User: The target is a CHAP domain-containing protein from Treponema.

Target sequence: MTLTTFINTYLGKKVDYKDKDFKGDGSFQCVDLARQYIHDVYGVEQFPALGADGGAKDIFDKCTNLNVTVDSALADYSRGDILIWNSSKTNKYGHVAILIAIYNTKYFIVLEQDGFKQDGVKFAFRSRENLRGCLWK

Starting minibinder: GEDPLEFFLRILKRLISGEPTPDSFAAIIKEAQSYAAKHASSPEDKSAVKFFLLILEFVVTRLQKGQTSPDEARKYLISFQESIEDALEDD

Predicted starting complex, target first:
Amino acid sequence: MTLTTFINTYLGKKVDYKDKDFKGDGSFQCVDLARQYIHDVYGVEQFPALGADGGAKDIFDKCTNLNVTVDSALADYSRGDILIWNSSKTNKYGHVAILIAIYNTKYFIVLEQDGFKQDGVKFAFRSRENLRGCLWK
Amino acid sequence: GEDPLEFFLRILKRLISGEPTPDSFAAIIKEAQSYAAKHASSPEDKSAVKFFLLILEFVVTRLQKGQTSPDEARKYLISFQESIEDALEDD
């Protein structure tokens, strides 16, 4: 499945990708979209177990079947990369989203699902602040 | 010229406050495309405006194909506007 087909399939829907190893409160729904994307678009069946204390931020360290780019001034991001944010004072689990477009050096346009708002799959504008980097295939 | 993000927020406000019909959205987006062509001068500004307009065109196309409702389209645009505001405040 292509990224375009994925967007057309899920935009405006709520995605609950069942993975009994994932413990998710507010970050649960952002990880659901990422897991669905890795399965449908990347064709990867094995997804890292995050454990009872894990969150979206921990996907970055635990995914073994994908390439990793660590965020830096020289990081080269592409449409379809899975962006992962570390925790913040308002979100201890971090965040994960799919890169749609680079707006500039500070901001991205992404496809995401926000577990706190629970308003389904949507486009969003995200700051690069606290970005760990990306996973890609 | 007008900052691309200020421009896009102005267009979002018009779309959110107006009638959420395919024709209304398409008219506003076409006007925004014409304005951007005259006023986005740097390559960075042109690129930024292009991506915002592609998102708006995506919404209009889904409205025209009956793949989203007018109320759903407005909610997407409100949510996107809020994400911009949140991102700017977290700087």
């Amino acid at each position: 499945m292509t990224l375009t087909t994925f967007i057309n399939t899920y935009l405006g829907k709520k995605v609950d990708y069942k993975d009994k190893d994932f413990k998710g409160d507010g970050s649960f729904q952002c990880v659901d979209l990422a897991r669905q994307y890795i399965h449908d678009v990347y064709g990867v069946e094995q997804f890292p177990a995050l454990g009872a204390d894990g969150g979206a931020k921990d996907i970055f360290d635990k995914c073994t079947n994908l390439n990793v780019t660590v965020d830096s001034a020289l990081a080269d991001y592409s449409r379809g990369d899975i962006l992962i944010w570390n925790s913040s004072k308002t979100n201890k689990y971090g965040h994960v989203a799919i890169l749609i477009a680079i707006y500039n050096t500070k901001y991205f346009i992404v496809l995401e699902q926000d577990g706190f708002k629970q308003d389904g799959v949507k486009f969003a504008f995200r700051s690069r602040e606290n970005l760990r980097g990306c996973l890609w295939k | 010229g007008e900052d691309p993000l200020e421009f896009f927020l102005r267009i979002l406000k018009r779309l959110i406050s107006g009638e959420p019909t395919p024709d209304s959205f398409a008219a506003i987006i076409k006007e925004a495309q014409s304005y951007a062509a005259k006023h986005a001068s740097s390559p960075e500004d042109k690129s930024a405006v292009k991506f915002f307009l592609l998102i708006l065109e995506f919404v209009v196309t889904r409205l025209q194909k009956g793949q989203t409702s007018p109320d759903e389209a407005r909610k997407y645009l409100i949510s996107f506007q809020e994400s911009i505001e949140d991102a700017l405040e977290d700087d």

Expert: All structures and binding outcomes here are computed predictions, not measurements.

User: The starting design is the first template. Tell me whether F52L with F80N affects binding.

Expert: It seems to: predicted binding weakens sharply. The binder's Phe52, on helix 3, lies against target Tyr103, Ile109 and Phe125, while its Phe80, on helix 4, meets target Phe123, Ala124 and Phe125. The variant has no reliable pose. Losing both rings from this hydrophobic strand surface is a plausible cause, but their effects can't be separated.

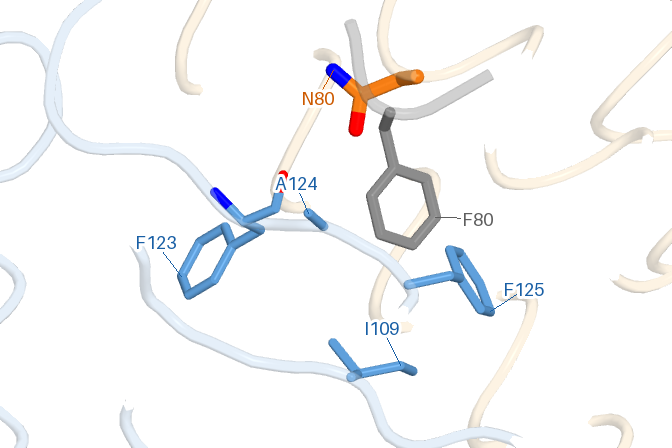
F80N beside target Ile109, Phe123, Ala124 and Phe125, with the old side chain gray, the new one orange and target residues blue. Only one of the repeated predictions is pictured each time, with dashes for its possible hydrogen bonds; the text goes by what most predictions agree on, which may be fewer bonds.

User: Assess whether L5I with F80L is likely to gain or lose affinity.

Expert: Likely neither; predicted affinity holds, and the template stays. On binder helix 1, Ile5 keeps leucine's backbone hydrogen bond to target Tyr103 and its contact with Phe125, and adds packing against Tyr103 and Tyr107. The binder's Leu80 retains only target Ala124. Gains at one site may offset losses at the other.

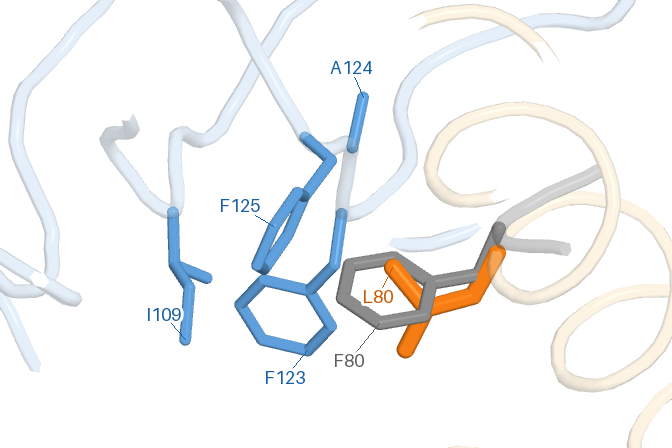
F80L near target Ile109, Phe123, Ala124 and Phe125.

User: Is the variant with A48Y and S83Y a stronger binder?

Expert: No, it is predicted to be far weaker. The binder's Ala48 sits against target Tyr103, and its Ser83 nestles by target Ala124 and Phe125, hydrogen-bonding to the latter's backbone. No dependable complex emerges with the tyrosines, perhaps because one or both sites lack room for a ring.

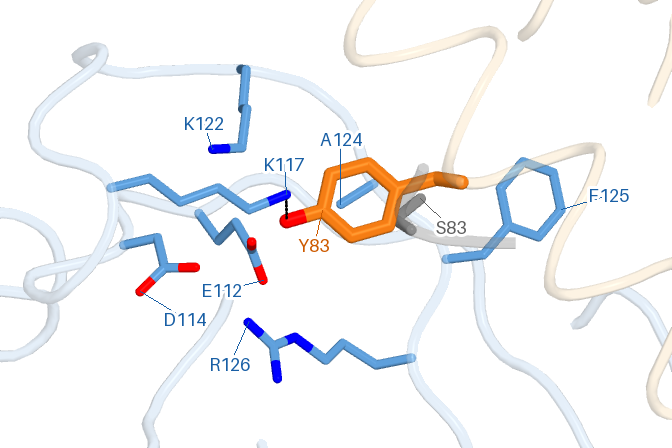
S83Y among target Glu112, Asp114, Lys117, Lys122, Ala124, Phe125 and Arg126.

User: Does L5F with F52M improve affinity?

Expert: No, predicted affinity drops. The binder's Phe5 reaches target Tyr103 and Phe125 but lacks leucine's backbone hydrogen bond. Flexible Met52 holds none of the old ring's contacts steadily, and binder Leu88 leaves target Tyr107. Binder Phe51 picks up target Ile109, apparently too little to compensate.

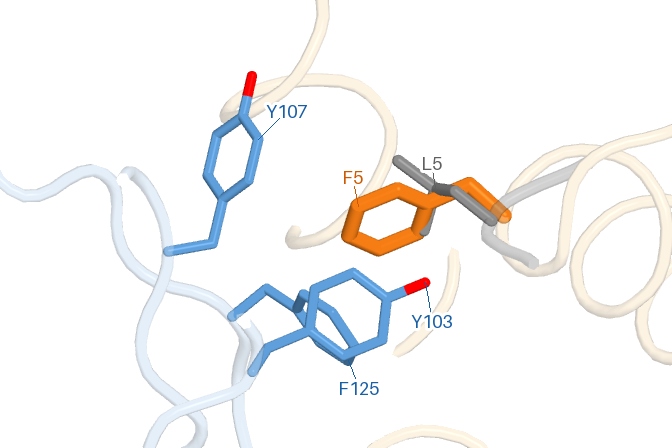
L5F with target Tyr103, Tyr107 and Phe125.

User: Suppose someone swaps in R62F and F80M. Is that an upgrade?

Expert: No, a large predicted downgrade, with no trustworthy pose. The binder's Arg62, on helix 3, rests against target Leu11 and hydrogen-bonds to its backbone, a bond a phenylalanine side chain cannot make. Met80 also gives up the ring beside target Phe123 and Phe125. Either could be responsible.

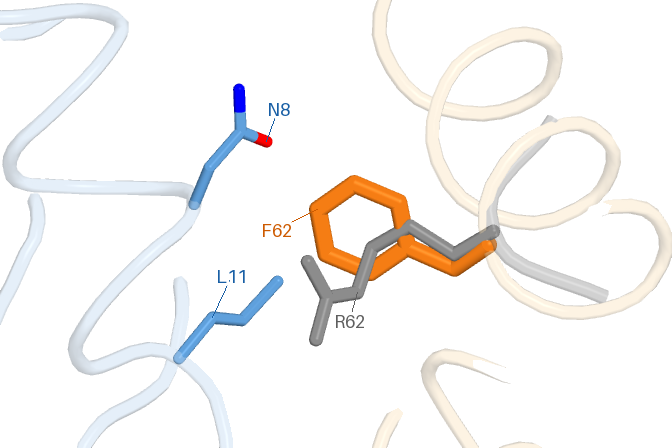
R62F near target Asn8 and Leu11, with the variant laid onto the earlier design's pose.

User: Tell me whether Y76N with S79K affects binding.

Expert: It seems to: predicted binding improves, and this becomes the template. On binder helix 4, Tyr76 touches target Gly12, whereas Asn76 only grazes Leu11 and Gly12. Ser79 hydrogen-bonds to target Lys122; the longer Lys79 lies along Lys122 and Asp119 and bonds to the Asp119 backbone. Target Lys117 switches its salt bridge from binder Glu82 to Asp86, and binder Phe58 gains target Asn8 while Phe80 loses target Phe125. A positive side chain reaching an acidic loop residue may help, though neither mutation is tested alone.

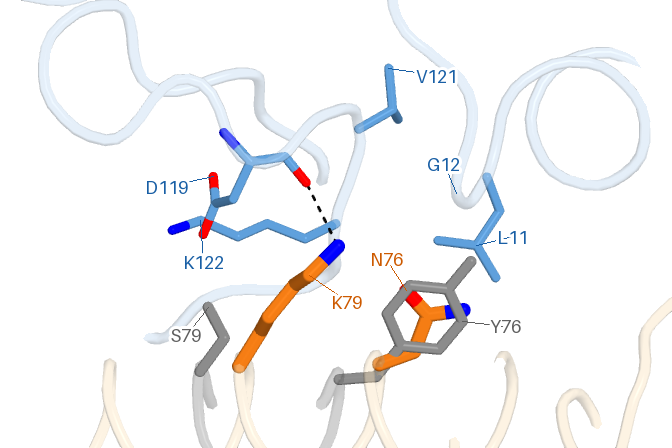
S79K and Y76N with target Leu11, Gly12, Asp119, Val121 and Lys122.

User: Assess whether F58Y with F80Y is likely to gain or lose affinity.

Expert: Likely to lose a great deal, by prediction. On binder helix 3, Phe58 meets target Ile7, Asn8 and Phe123, and tyrosine there loses Asn8. Binder Phe80 now meets target Ile109, Phe123 and Ala124, and tyrosine loses Ile109. These modest changes don't fully explain the drop; burying a hydroxyl among hydrophobic residues may be costly.

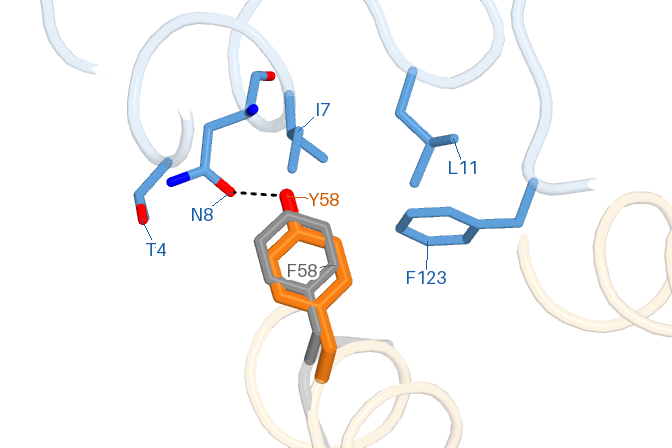
F58Y with target Thr4, Ile7, Asn8, Leu11 and Phe123.

User: Is the variant with F52Y and R62Y a stronger binder?

Expert: No, it is modelled as much weaker, and its placement is uncertain. The binder's Tyr52 brings a hydroxyl to the site by target Tyr103, Ile109 and Phe125, while Tyr62 replaces the flexible arginine against target Leu11. Both variants with a ring at 62 fare badly, but each carries another mutation.

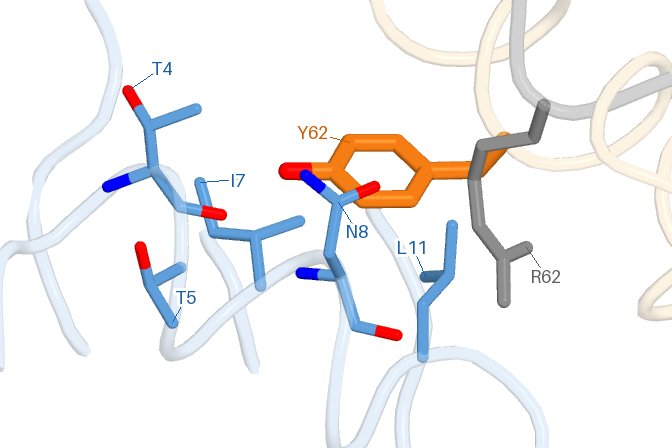
R62Y near target Thr4, Thr5, Ile7, Asn8 and Leu11, with the variant laid onto the earlier design's pose.

User: Does F80K with L88F improve affinity?

Expert: No, computed affinity falls steeply, and no convincing pose remains. The binder's Lys80 puts a charge where a ring meets target Ile109, Phe123 and Ala124, probably a poor match. The bulkier Phe88, replacing the leucine against target Tyr107, may contribute too.

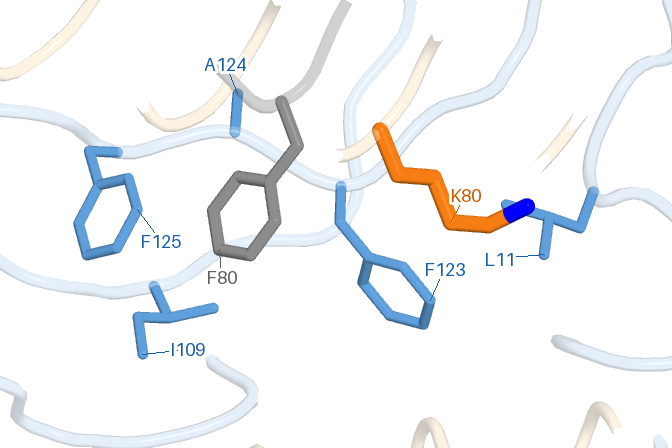
F80K beside target Leu11, Ile109, Phe123, Ala124 and Phe125.

User: Suppose someone swaps in F80V alone. Is that an upgrade?

Expert: No, a predicted downgrade. The binder's Val80 keeps target Phe123 but loses Ile109 and Ala124. This trial isolates the position and suggests that being hydrophobic is not enough: the side chain also needs the size to span this patch.

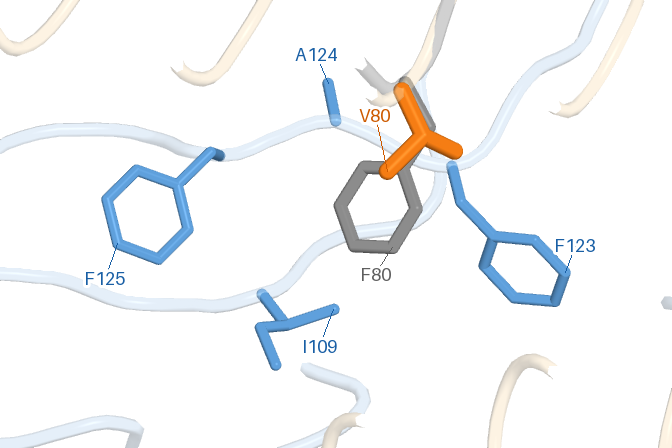
F80V with target Ile109, Phe123, Ala124 and Phe125.

User: Tell me whether I84V affects binding.

Expert: It seems to: modelled binding weakens. On binder helix 4, both isoleucine and valine touch target Phe125, and binder Phe80 even regains that residue. The contacts don't explain the loss, though having one carbon fewer may loosen the fit.

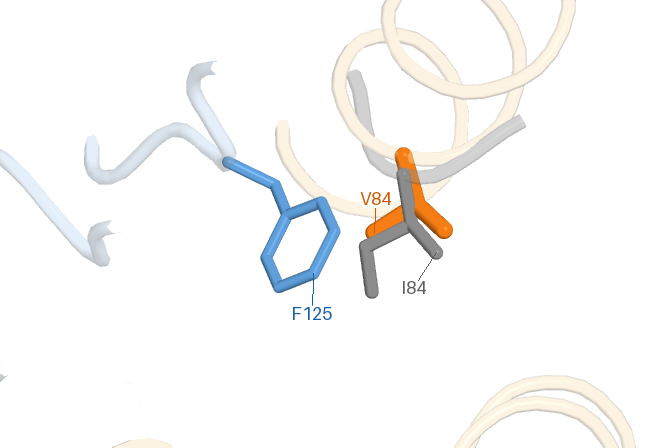
I84V beside target Phe125.

User: Assess whether F52V with I84L is likely to gain or lose affinity.

Expert: Likely to lose heavily, in the prediction. The binder's Leu84 still touches target Phe125, but Val52 has no stable partner. Nearby, binder Leu5 loses target Phe125, Ala48 loses target Tyr103, and Phe51 shifts from target Ala101 to Ile109. Binder Ser47 gains a hydrogen bond to the target's Ile102 backbone, yet the rearranged surface seems to fit less well.

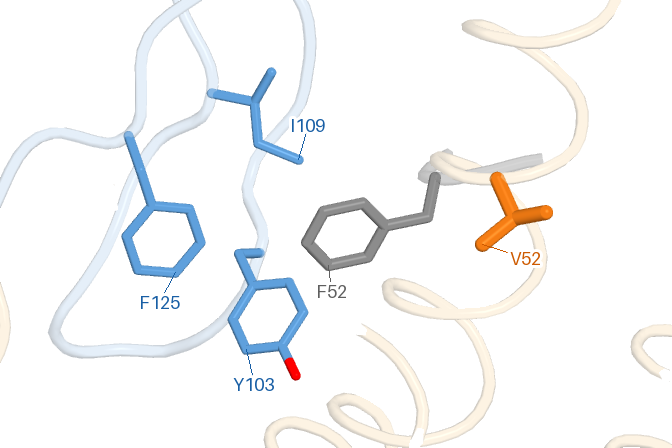
F52V with target Tyr103, Ile109 and Phe125.

User: Is the variant with F52V and I55V a stronger binder?

Expert: No, it is predicted to bind about as well, so the template stays. Here the binder's Val52 keeps target Tyr103. Its helix 3 neighbor Val55 preserves isoleucine's contacts with target Ile109 and Phe123, and Phe80 regains target Phe125. The ring at 52 thus looks dispensable, which suggests that the previous loss involves Leu84, alone or in combination.

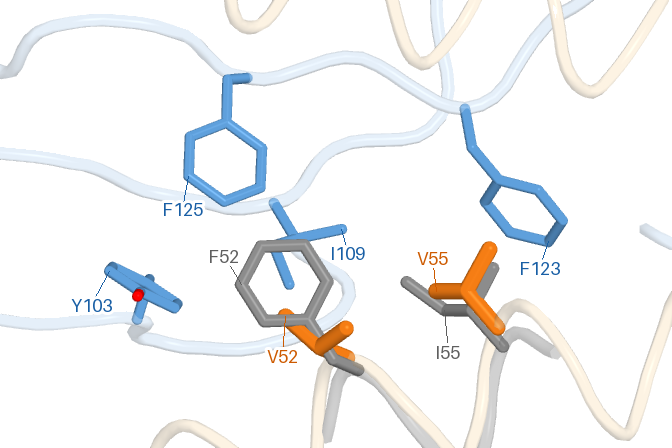
I55V and F52V with target Tyr103, Ile109, Phe123 and Phe125.

User: Does F51A improve affinity?

Expert: Yes, predicted affinity improves greatly, making this the new template. The binder's Phe51 rests on target Ala101, whereas Ala51 meets Tyr103, and binder Ala48 gains a backbone-to-backbone hydrogen bond with that tyrosine. This single mutation earns the credit. The ring probably acts as a spacer, and removing it lets helix 3 settle against the target strand.

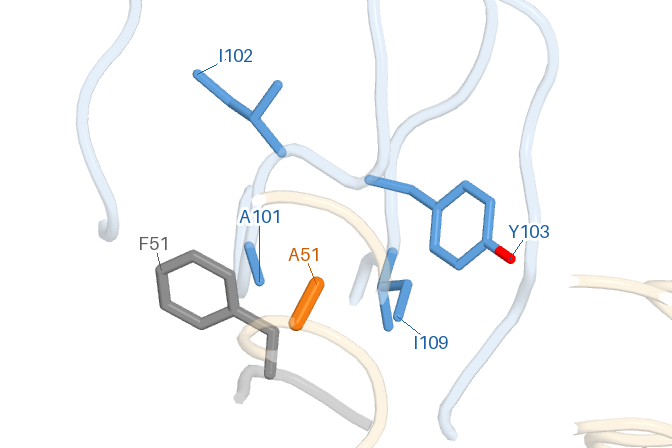
F51A with target Ala101, Ile102, Tyr103 and Ile109.

User: Suppose someone swaps in I55E and F80P. Is that an upgrade?

Expert: No, a severe predicted downgrade, without a credible pose. The binder's Glu55 brings a charge to hydrophobic target Ile109 and Phe123. Pro80 removes the ring from the same patch and may distort helix 4. Either could suffice.

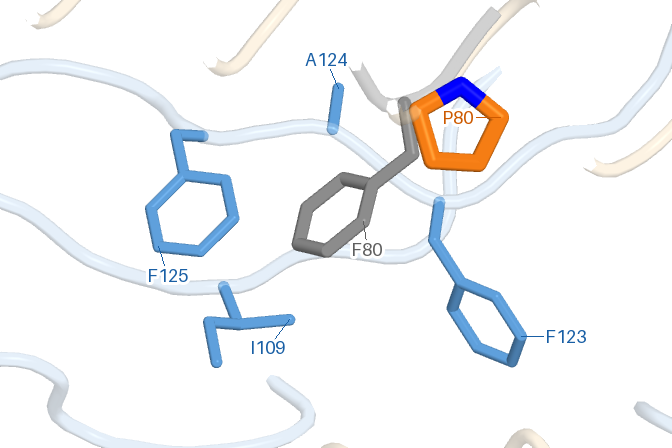
F80P near target Ile109, Phe123, Ala124 and Phe125.

User: Tell me whether F52V with F58L affects binding.

Expert: It doesn't appear to in the prediction, and the template stays. The binder's Phe52 now only brushes target Ile109, so it has little to lose, and Val52 touches target Tyr103. Leu58 gives up target Ile7 and Asn8 and hardly reaches Phe123, while binder Phe8 leaves target Tyr103. Relief of a like-charge approach between binder Glu82 and target Asp119 may offset these losses.

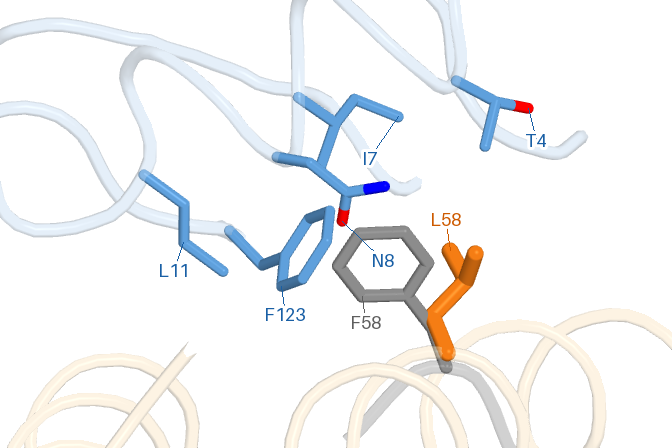
F58L with target Thr4, Ile7, Asn8, Leu11 and Phe123.

User: Assess whether F58W with S83F is likely to gain or lose affinity.

Expert: Likely to lose much of its predicted affinity, with no well-defined complex. The binder's Trp58 enlarges the ring by target Ile7, Asn8 and Phe123. Phe83 removes the serine hydroxyl that can bond to the target's Phe125 backbone. Crowding is plausible at either site, and this echoes the earlier variant carrying Tyr83.

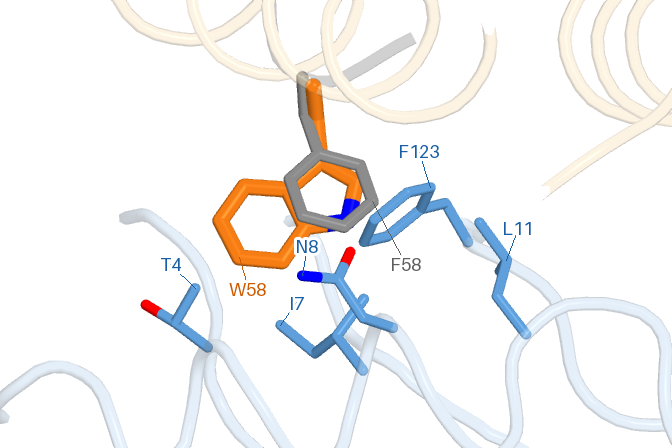
F58W near target Thr4, Ile7, Asn8, Leu11 and Phe123.

User: Is the variant with F8H and L63F a stronger binder?

Expert: Yes, it is predicted to be stronger and becomes the template. On binder helix 1, His8 keeps phenylalanine's contact with target Tyr103 and adds a hydrogen bond to it. Binder position 63 has no lasting target contact before or after. Binder Val59 gains target Phe123, Phe80 regains target Phe125, Phe58 trades target Asn8 for Thr4, and Arg62 leaves target Leu11. The new bond is an appealing explanation, but Phe63 could help indirectly by adjusting the helices.

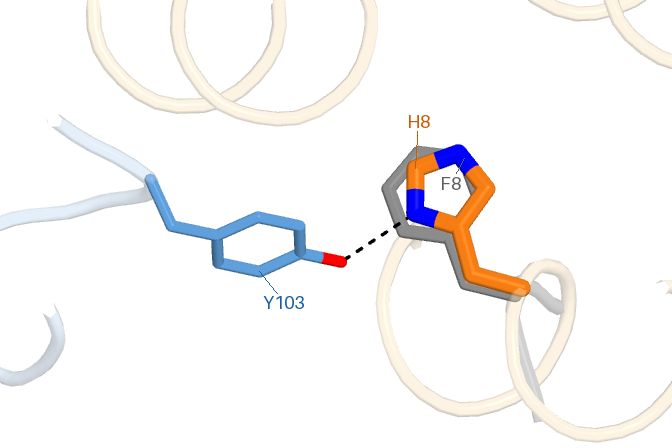
F8H beside target Tyr103.

User: Which design is best overall?

Expert: The one carrying F8H, F51A, L63F, Y76N and S79K. It is predicted to bind far better than the start, with a confidently modelled interface.

Final sequence: GEDPLEFHLRILKRLISGEPTPDSFAAIIKEAQSYAAKHASSPEDKSAVKAFLLILEFVVTRFQKGQTSPDEARKNLIKFQESIEDALEDD

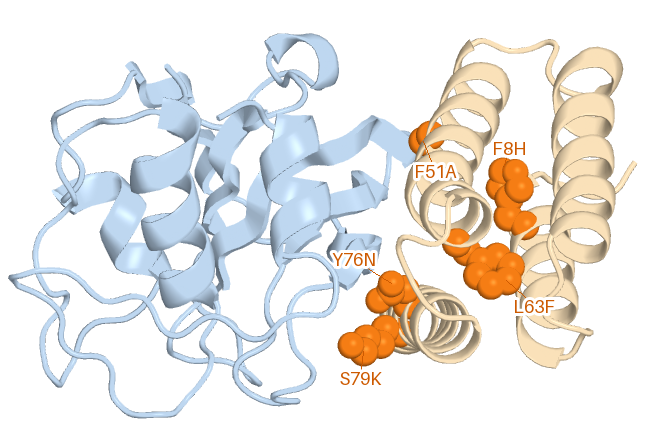
The final complex, with the target pale blue, the binder pale orange and side chains that differ from the start as orange spheres.

User: What does this target want from a binder?

Expert: The predictions favor hydrophobic cover for target Ile109, Phe123, Ala124 and Phe125. Binder Phe80 and Ile84 help supply it, and valine at either lowers predicted affinity. Binder Ile55, Phe58 and Val59 extend that cover, and Ala87 and Leu88 meet target Tyr107. Paired trials suggest room for valine at 52 and 55 and leucine at 58.

Around target Tyr103, the predictions favor close approach and hydrogen bonds: small binder residues at 48 and especially 51, flanked by Leu5, His8 and Ser47. On helix 4, they favor a small Ser83 bonding to the target's Phe125 backbone, Lys79 reaching target Asp119, and Asp86 pairing with target Lys117.

They argue against bulk at binder position 51 and, less certainly because those mutations come in pairs, against rings at 48, 62 or 83, tyrosine or tryptophan at 58, charge at 55, and polar, charged or proline residues at 80.